A binder for this site on the All7137 protein from Nostocaceae had to satisfy two kinds of chemistry at once. Helices presented nonpolar side chains, which favor burial, while neighboring loops carried charges of both signs, which are costly to take out of water without a partner.

Target sequence: MIAWRLNEIMAKKRIRNKDLAAALGIDENSVHRLRRTDEMPRLTAERLNGLCIALECQPGDLIVFIPDDDTNSTITGDKPNKPKPIPVKEYLKSKVEKSQAEDIAA

Starting antibody Fv: VH: QVQLVQSGAEVKKPGSSVKVSCKASGYTRRGYIMSWVRQAPGQGLEWIGGINTLFDITNYNAKFQGRVTITVDKSTTTAYMELSSLRSEDTAVYFCARGPLLLRVGGEIVWGQGTTVTVSS VL: DIQMTQSPSSLSASVGDRVTITCKASQSIDDLLAWYQQKPGKAPKFLIYAASSRASGVPDRFSGSGSGTDFTLTISSLQPEDFATYFCQQYDSLPPTFGQGTKLEIK

Computed backbone of the complex, before any changes:
């Protein structure tokens, strides 16, 4: 599956929606929609370029391929196995939110 | 590696305008914030405004709104700040400063050498 | 506008001393605070961002701390080149605002 990491990167770097909105010239609601982890947005090269410039990251930091558990077994089958989604988004959200809470309490 | 070179000193009369330039050498095509900051003699630093060059978004300090225009000529990698209706209290050194779109992420803030603007009768 | 108040306004110290400069914001700015060094007749030099992160090439004797409204810049062992004026700046909200400066002089 493809994991969309914008929310994780923003949380890890403590970037607020208003900060990224200002950097990209879009409103905060648009940033909120971009941060959804269950739905990778349709991206133009211009939007991806803007994100990489603002966040000082590579496209591969934002867009990660996560192989299915049975990827190694597909070579022997008559038909290709379809990738199974990995629910990594909910797990990563939880860890990032705990880290942010701890930083605030400090 | 990036250097910002500003235009030379200016002596102006009240009511006139000044346009200060800030040319980047070693520039790469990236989005950045170009800010303008001034320092009156013996005083602290005051932000005038800035431009997000990725999307050409300007923001001005309300104190200067209506009197200031900030632009960038991307073909020459030169930023401009024009301040109109000059008063004696506008006498200051004017700096350009270039930084990243999001400073928390890191990067450098590079300052120009400053341009002295003197407003006197 | 968010007012930034530095203290002290000036101080005298000797090479090798440890000094601390404080900066107070009129409202919470989280950790969105930068520090600059300025020598007479020169542009400011970028030192610290995000309250505690050193800019590239800044010696580790410079450290920043704080969050919310109260921030400090510490120089752990003064060198001759450290005698300058220091400014804090908030960049949480427009307009970004600077403290009035702290002049650090040789004793």
């Amino acid at each position: 599956m493809i994991a969309w990491r914008l929310n994780e990167i923003m949380a890890k770097k403590r970037i607020r929606n208003k900060d990224l909105a200002a950097a990209l010239g879009i409103d905060e609601n648009s940033v909120h929609r971009l941060r959804r982890t269950d739905e990778m947005p349709r991206l133009t090269a211009e939007r991806l370029n803007g994100l990489c410039i603002a966040l000082e990251c590579q496209p591969g930091d934002l867009i990660v391929f996560i192989p299915d558990d049975d990827t190694n077994s597909t070579i022997t089958g008559d038909k290709p196995n379809k990738p199974k989604p990995i629910p990594v988004k909910e797990y990563l959200k939880s860890k990032v939110e705990k880290s942010q809470a701890e930083d605030i309490a400090a | 590696q990036v250097q910002l070179v500003q235009s030379g000193a200016e002596v102006k009369k009240p009511g006139s305008s000044v346009k200060v330039s800030c040319k980047a050498s070693g520039y790469t095509r990236r989005g950045y914030i170009m800010s303008w900051v001034r320092q009156a003699p013996g005083q602290g630093l005051e932000w005038i405004g800035g431009i997000n060059t990725l999307f050409d978004i300007t923001n001005y300090n309300a104190k200067f709104q209506g009197r200031v225009t900030i632009t960038v000529d991307k073909s020459t990698t030169t930023a401009y700040m024009e301040l109109s209706s000059l008063r004696s209290e506008d006498t200051a050194v004017y700096f350009c400063a270039r930084g990243p779109l999001l400073l928390r992420v890191g990067g450098e803030i590079v300052w120009g050498q400053g341009t002295t603007v003197t407003v006197s009768s | 506008d968010i007012q930034m108040t530095q203290s002290p306004s000036s101080l005298s110290a000797s090479v090798g001393d440890r000094v601390t400069i404080t900066c107070k914001a009129s409202q919470s700015i989280d950790d969105l605070l930068a520090w600059y060094q300025q020598k007479p007749g020169k542009a400011p030099k970028f030192l610290i961002y995000a309250a505690s992160s050193r800019a590239s090439g800044v010696p580790d004797r410079f450290s920043g701390s704080g969050s919310g409204t109260d921030f400090t810049l510490t120089i752990s062992s003064l060198q001759p080149e450290d005698f300058a004026t220091y400014f804090c700046q908030q960049y949480d909200s427009l307009p970004p605002t600077f403290g009035q400066g702290t002049k650090l002089e040789i004793k």

Residues are numbered sequentially along each chain. Every structure and effect described here came from computational prediction, and none was measured. Each mutant was built on and compared with the current lead, initially the starting antibody.

## Mutant 1: heavy-chain F55L

Heavy-chain F55, in CDR-H2, rested against target L24 and was replaced by the smaller leucine. Computed binding stayed about the same, so the lead was kept. In a shifted pose, leucine touched target L24 and G25, while heavy-chain V105 left target I15 and light-chain D92 lost its backbone hydrogen bond to target R16. The aromatic ring appeared dispensable.

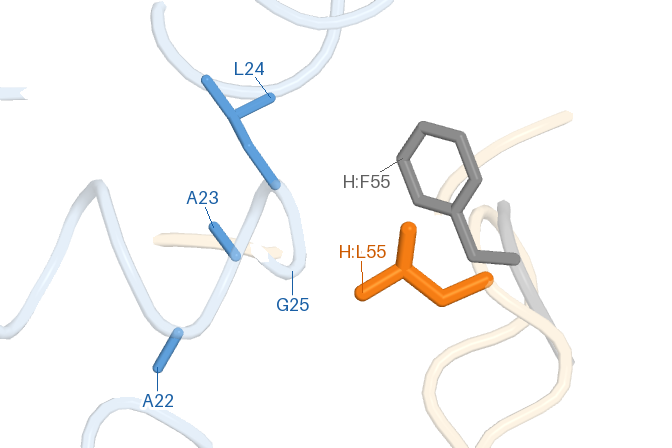
Heavy-chain F55L, with the old side chain in gray overlaid on the new pose, the new one in orange, and target A22, A23, L24 and G25 in blue. The close-ups each come from a single predicted structure, whose polar contacts are dashed; the text goes by what most predictions agree on, which may be fewer bonds.

## Mutant 2: heavy-chain G31L and F55L

Here heavy-chain F55L, beside target L24, was paired with G31L in CDR-H1, where glycine only grazed target I53. Computed binding fell sharply, and no reliable pose emerged. Since F55L alone was tolerated, suspicion fell on G31L or the combination. Leucine may have needed room, or a backbone shape, that the glycine position could not offer.

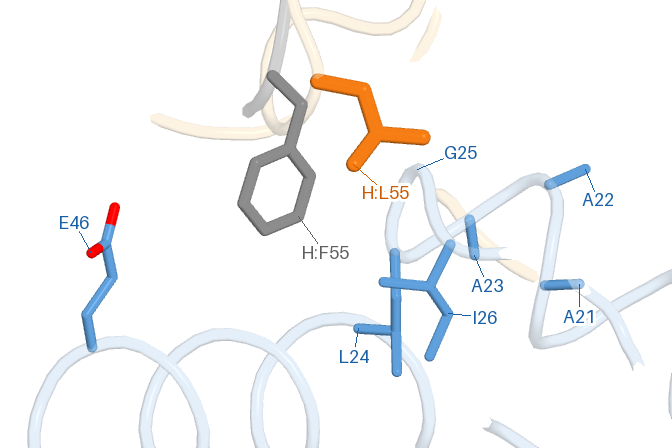
Heavy-chain F55L overlaid on the earlier pose, with target A21 through I26 and E46.

## Mutant 3: heavy-chain L102R and G106Y

Two CDR-H3 residues changed. Heavy-chain L102, nestled among target I15, D19, A23 and A54, became arginine, and G106, which just brushed target E56, became tyrosine. By the model, this mutant was far less likely to bind, and its placement was uncertain. Burying a charge in a mostly nonpolar patch was a plausible cost, but the two replacements could not be separated.

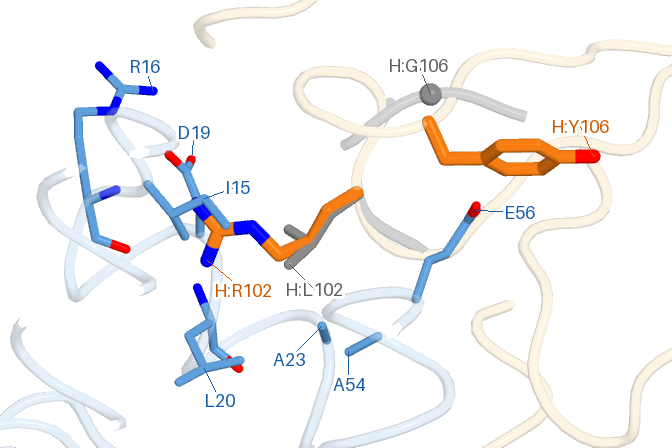
Heavy-chain L102R and G106Y overlaid on the earlier pose, with target I15, D19, A23, A54 and E56.

## Mutant 4: light-chain D92E

Light-chain D92, in CDR-L3, made a salt bridge and a backbone hydrogen bond with target R16. Lengthening it to glutamate left predicted binding essentially unchanged, and the lead stood. The pose moved, and glutamate kept both interactions while also bridging to target K18. Exposed ion pairs compete with water, which may explain why another brought no clear benefit.

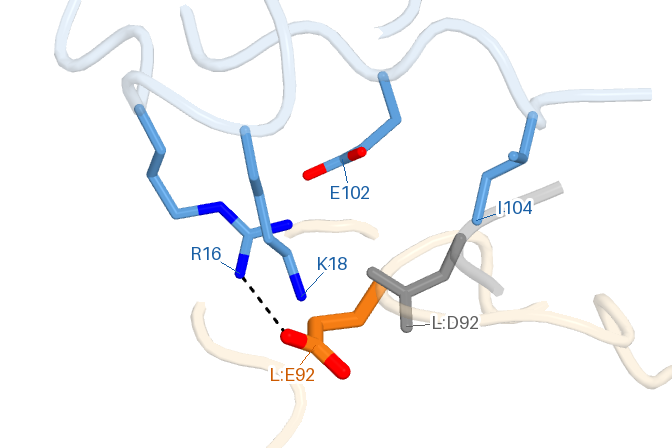
Light-chain D92E with target R16, K18, E102 and I104.

## Mutant 5: heavy-chain V105I

Heavy-chain V105 of CDR-H3, lying against target I15, L55 and E56, was enlarged to isoleucine. The mutant was predicted to bind about as well as the lead and was set aside. Isoleucine held those contacts and added target K13, although light-chain D92 lost its backbone hydrogen bond as the pose adjusted. Both side chains branch at the beta carbon, which probably allowed a similar fit.

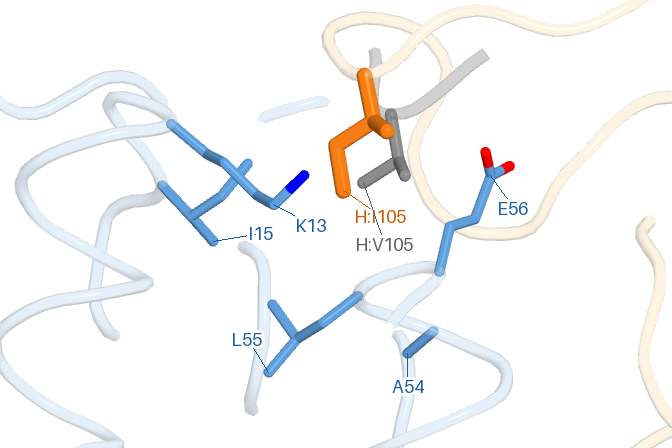
Heavy-chain V105I with target K13, I15, L55 and E56.

## Mutant 6: heavy-chain L101P and G106Y

Proline replaced heavy-chain L101, which contacted target I53 and A54 from CDR-H3, and tyrosine again replaced heavy-chain G106 near target E56. Predicted binding was far worse, with no dependable arrangement of the complex. Proline might have distorted the loop. However, G106Y also appeared in mutant 3 and was never tried alone, so either replacement could have been responsible.

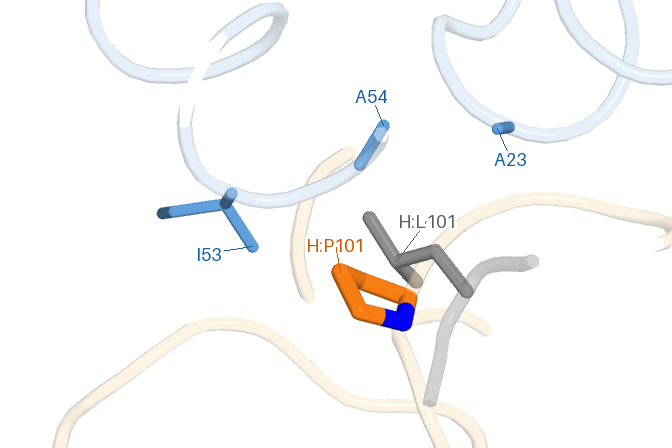
Heavy-chain L101P overlaid on the earlier pose, with target A23, I53 and A54.

## Mutant 7: heavy-chain R104D

Heavy-chain R104, in CDR-H3, lay along target R14 and hydrogen-bonded to its backbone, bringing two positive charges close. Reversing the charge with aspartate sent computed binding steeply down. There was no trustworthy pose to inspect, but arginine's reach and hydrogen-bond donors, which the aspartate side chain lacks, probably outweighed the repulsion.

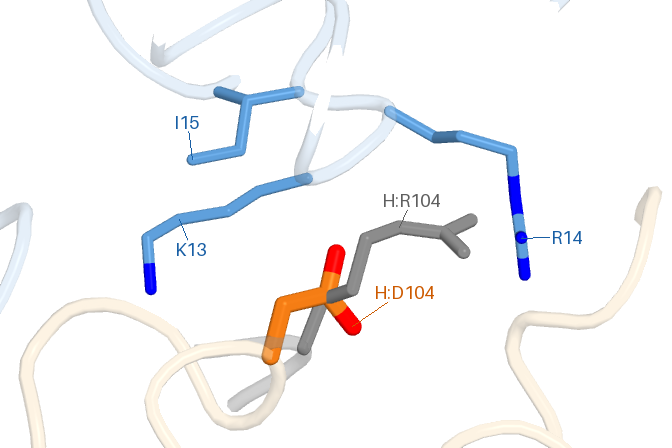
Heavy-chain R104D overlaid on the earlier pose, with target K13, R14 and I15.

## Mutant 8: heavy-chain G106R

Heavy-chain G106, scarcely in contact with target E56, became arginine. Computed binding went up greatly, and this mutant became the current lead. Arginine lay against target E56 and formed a salt bridge with it. In the shifted pose, heavy-chain R29 did likewise and heavy-chain L102 reached target L20, while heavy-chain V105 left target I15 and light-chain D92 lost its backbone hydrogen bond. Supplying the acid with a long, positive partner was the likely source of the gain.

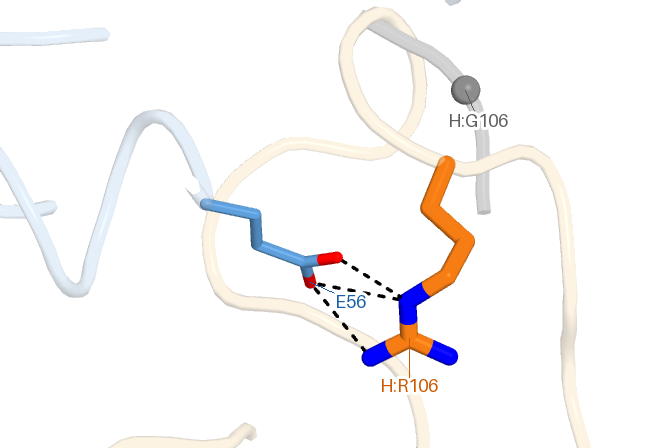
Heavy-chain G106R with target E56, the old binder overlaid on the new pose.

## Mutant 9: heavy-chain I33V

Heavy-chain I33 in CDR-H1, which touched D103 near the target's C-terminus, was shortened to valine. The model found binding about equally likely, leaving the G106R lead in place. Valine met target I104 instead as the pose moved. This easy exchange of partners suggested that the target's tail was only loosely held.

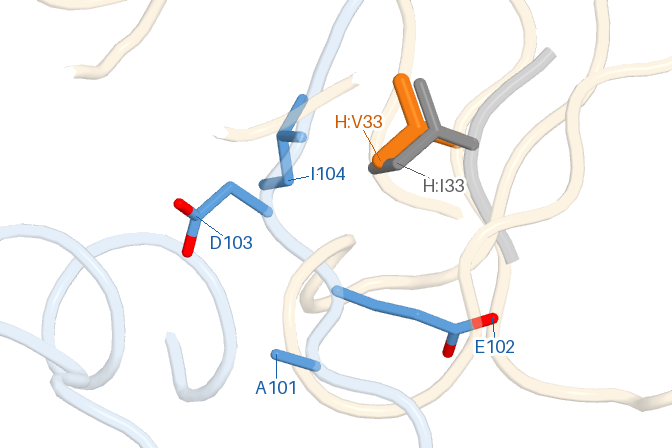
Heavy-chain I33V with target A101, E102, D103 and I104.

## Mutant 10: heavy-chain R29Y

Tyrosine replaced heavy-chain R29, a CDR-H1 residue that leaned on target E56 and formed a salt bridge with it. Computed binding held steady, and the lead was retained. The pose shifted, tyrosine found no lasting contact, and heavy-chain L54 parted from target I53. With heavy-chain R106 available to target E56, a second positive partner was probably redundant.

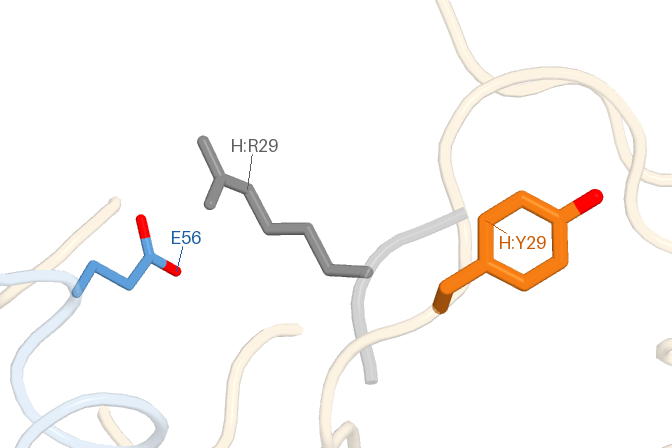
Heavy-chain R29Y with target E56.

## Mutant 11: light-chain Q89Y

Light-chain Q89, in CDR-L3, touched target A105 and A106 and hydrogen-bonded to the backbone of the latter. Its replacement by tyrosine made no real difference to predicted binding and was not carried forward. Tyrosine had no consistent target partner in the altered pose, again suggesting that contacts with the tail counted for little.

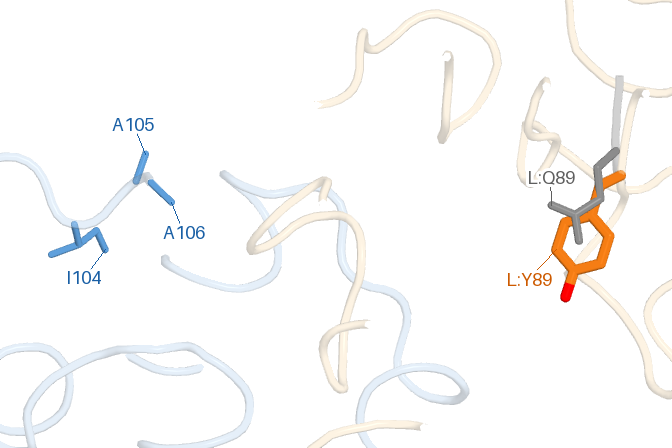
Light-chain Q89Y with target I104, A105 and A106.

## Mutant 12: heavy-chain L101Y

In the current lead, heavy-chain L101 sat against target A54. With tyrosine there, the antibody was predicted to bind worse. The ring touched target I53 and A54, and heavy-chain L54 gained target L24, while heavy-chain R30 took over from R29 at target E56. The added contacts did not explain the decline, though the bulkier ring may have forced a less favorable pose.

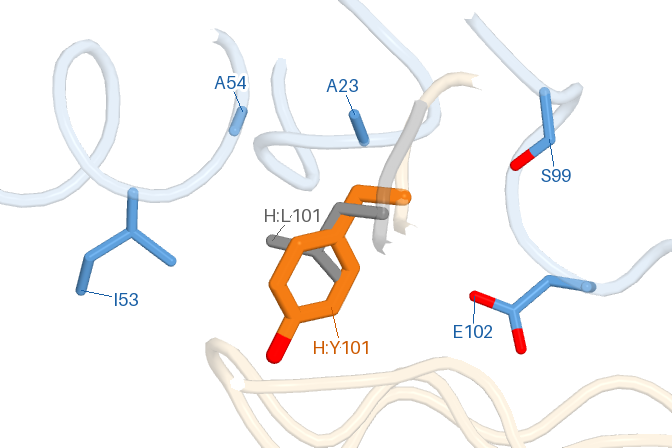
Heavy-chain L101Y with target A23, I53, A54, S99 and E102.

## Mutant 13: heavy-chain V105L

Heavy-chain V105, now touching target L55 and E56, was changed to leucine. Computed binding went down. Leucine contacted target K13, I15 and L55 but not E56, and heavy-chain R29 also lost hold of that glutamate in the new pose. Because the equally large isoleucine had been tolerated, albeit in an earlier lead, branching seemed to matter more than size.

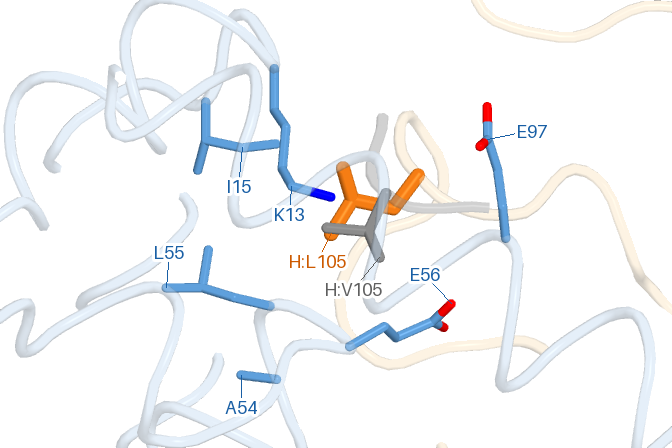
Heavy-chain V105L with target K13, I15, L55 and E56.

## Mutant 14: heavy-chain F55M

Methionine took the place of heavy-chain F55, which still rested on target L24. By the model, this mutant was more likely to bind, and it became the current lead, carrying G106R as well. Methionine kept the same contact, and heavy-chain R104 gained packing and a salt bridge with target E102. Since leucine had made no difference earlier, a flexible, unbranched chain may have fitted this surface better than either a ring or a fork.

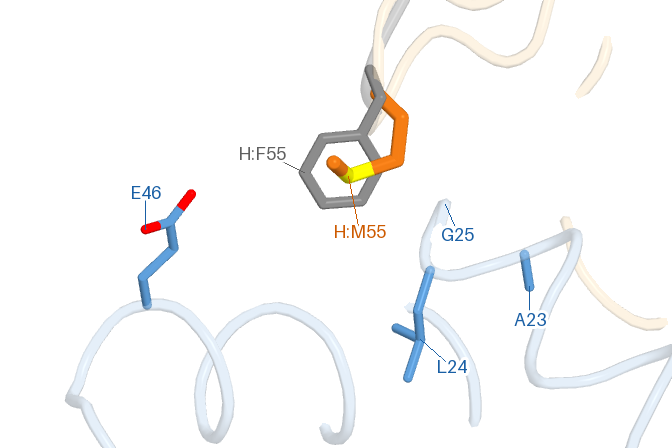
Heavy-chain F55M with target A23, L24, G25 and E46.

## Mutant 15: heavy-chain I33L

Heavy-chain I33, in contact with target I104 in this lead, became leucine. Predicted binding hardly moved, and isoleucine was kept. Leucine made no stable target contact, heavy-chain L54 reached target G50 as the pose changed, and heavy-chain R104 and light-chain Y91 both released target E102. The recently gained salt bridge to the tail therefore seemed to contribute little.

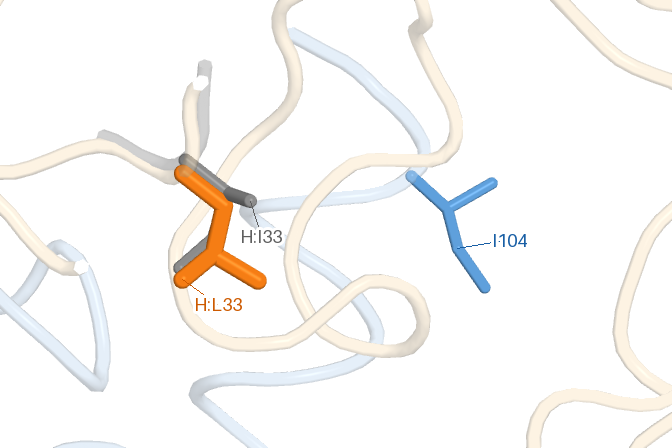
Heavy-chain I33L with target I104.

## Mutant 16: heavy-chain L102Y

Tyrosine replaced heavy-chain L102, which was surrounded by target I15, D19, L20, A23 and A54. A large drop in computed binding followed, and the antibody could not be placed with confidence. The space between these helices probably could not accommodate a long, rigid ring with a polar tip.

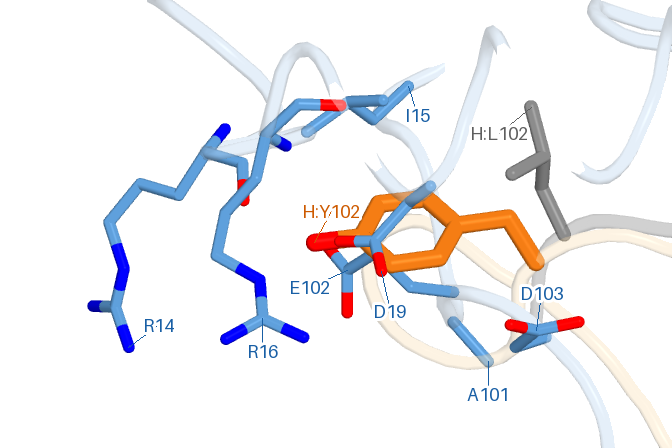
Heavy-chain L102Y overlaid on the earlier pose, with target R14, I15, R16 and D19.

## Mutant 17: heavy-chain R30P and L102I

Heavy-chain R30, touching target I53 from CDR-H1, became proline, while heavy-chain L102, in the same pocket as before, became isoleucine. The pair was predicted to bind better and gave the new lead. Both positions kept their target partners. As the pose shifted, light-chain D30 settled against target R16, light-chain D92 lost its salt bridge to that arginine, and heavy-chain R104 left target E102. Proline may have stiffened its loop, or isoleucine may have fitted more snugly, but neither was tested alone.

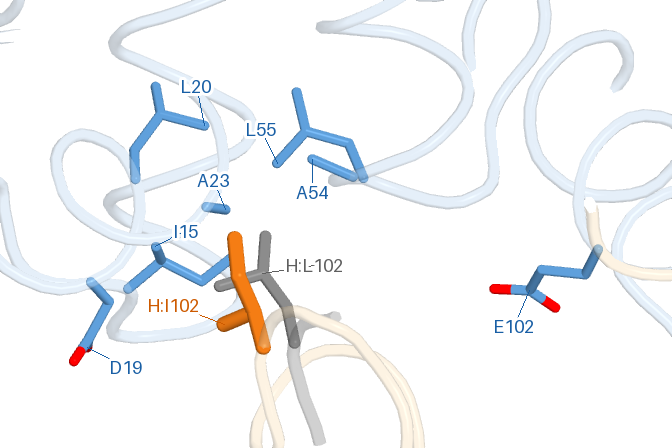
Heavy-chain L102I with target I15, D19, L20, A23 and A54.

## What the predictions favored

The best design overall was mutant 17, carrying heavy-chain R30P, F55M, L102I and G106R. It was predicted to bind far better than the starting antibody, with a confidently modelled interface.

Final sequence: VH: QVQLVQSGAEVKKPGSSVKVSCKASGYTRPGYIMSWVRQAPGQGLEWIGGINTLMDITNYNAKFQGRVTITVDKSTTTAYMELSSLRSEDTAVYFCARGPLILRVRGEIVWGQGTTVTVSS VL: DIQMTQSPSSLSASVGDRVTITCKASQSIDDLLAWYQQKPGKAPKFLIYAASSRASGVPDRFSGSGSGTDFTLTISSLQPEDFATYFCQQYDSLPPTFGQGTKLEIK

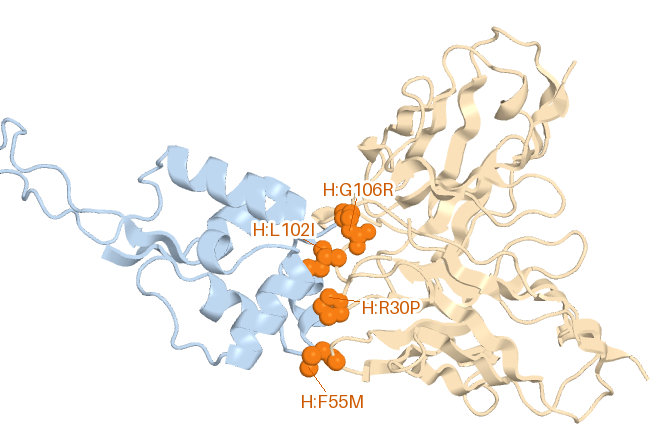
The whole final complex, with the target in pale blue, the binder in pale orange and side chains that differ from the start as orange spheres.

The predictions favored an aliphatic core supplied by CDR-H3. Heavy-chain position 102 suited leucine or isoleucine among target I15, D19, L20, A23 and A54. Beside it, position 101 preferred leucine to tyrosine against target A54, and heavy-chain position 105 preferred a beta-branched residue near target L55 and E56. At heavy-chain position 55, methionine was the best partner tried for target L24. Heavy-chain P30 and L54 covered target I53, and heavy-chain N52, never varied, hydrogen-bonded to the backbone of target A22 and A23.

Around this core, the model favored arginine at heavy-chain position 106 to pair with target E56, and at heavy-chain position 104 to hold the backbone of target R14. Light-chain D30, D31 and D92 met the target's basic R14, R16 and K18, although their charges were never removed to test their worth. Contacts with the target's tail and extra salt bridges seemed to add little.

The predictions argued against tyrosine at heavy-chain positions 101 and 102, leucine at 105 and aspartate at 104. Heavy-chain G31L, L101P, L102R and G106Y also warranted caution, though each appeared only in double mutants.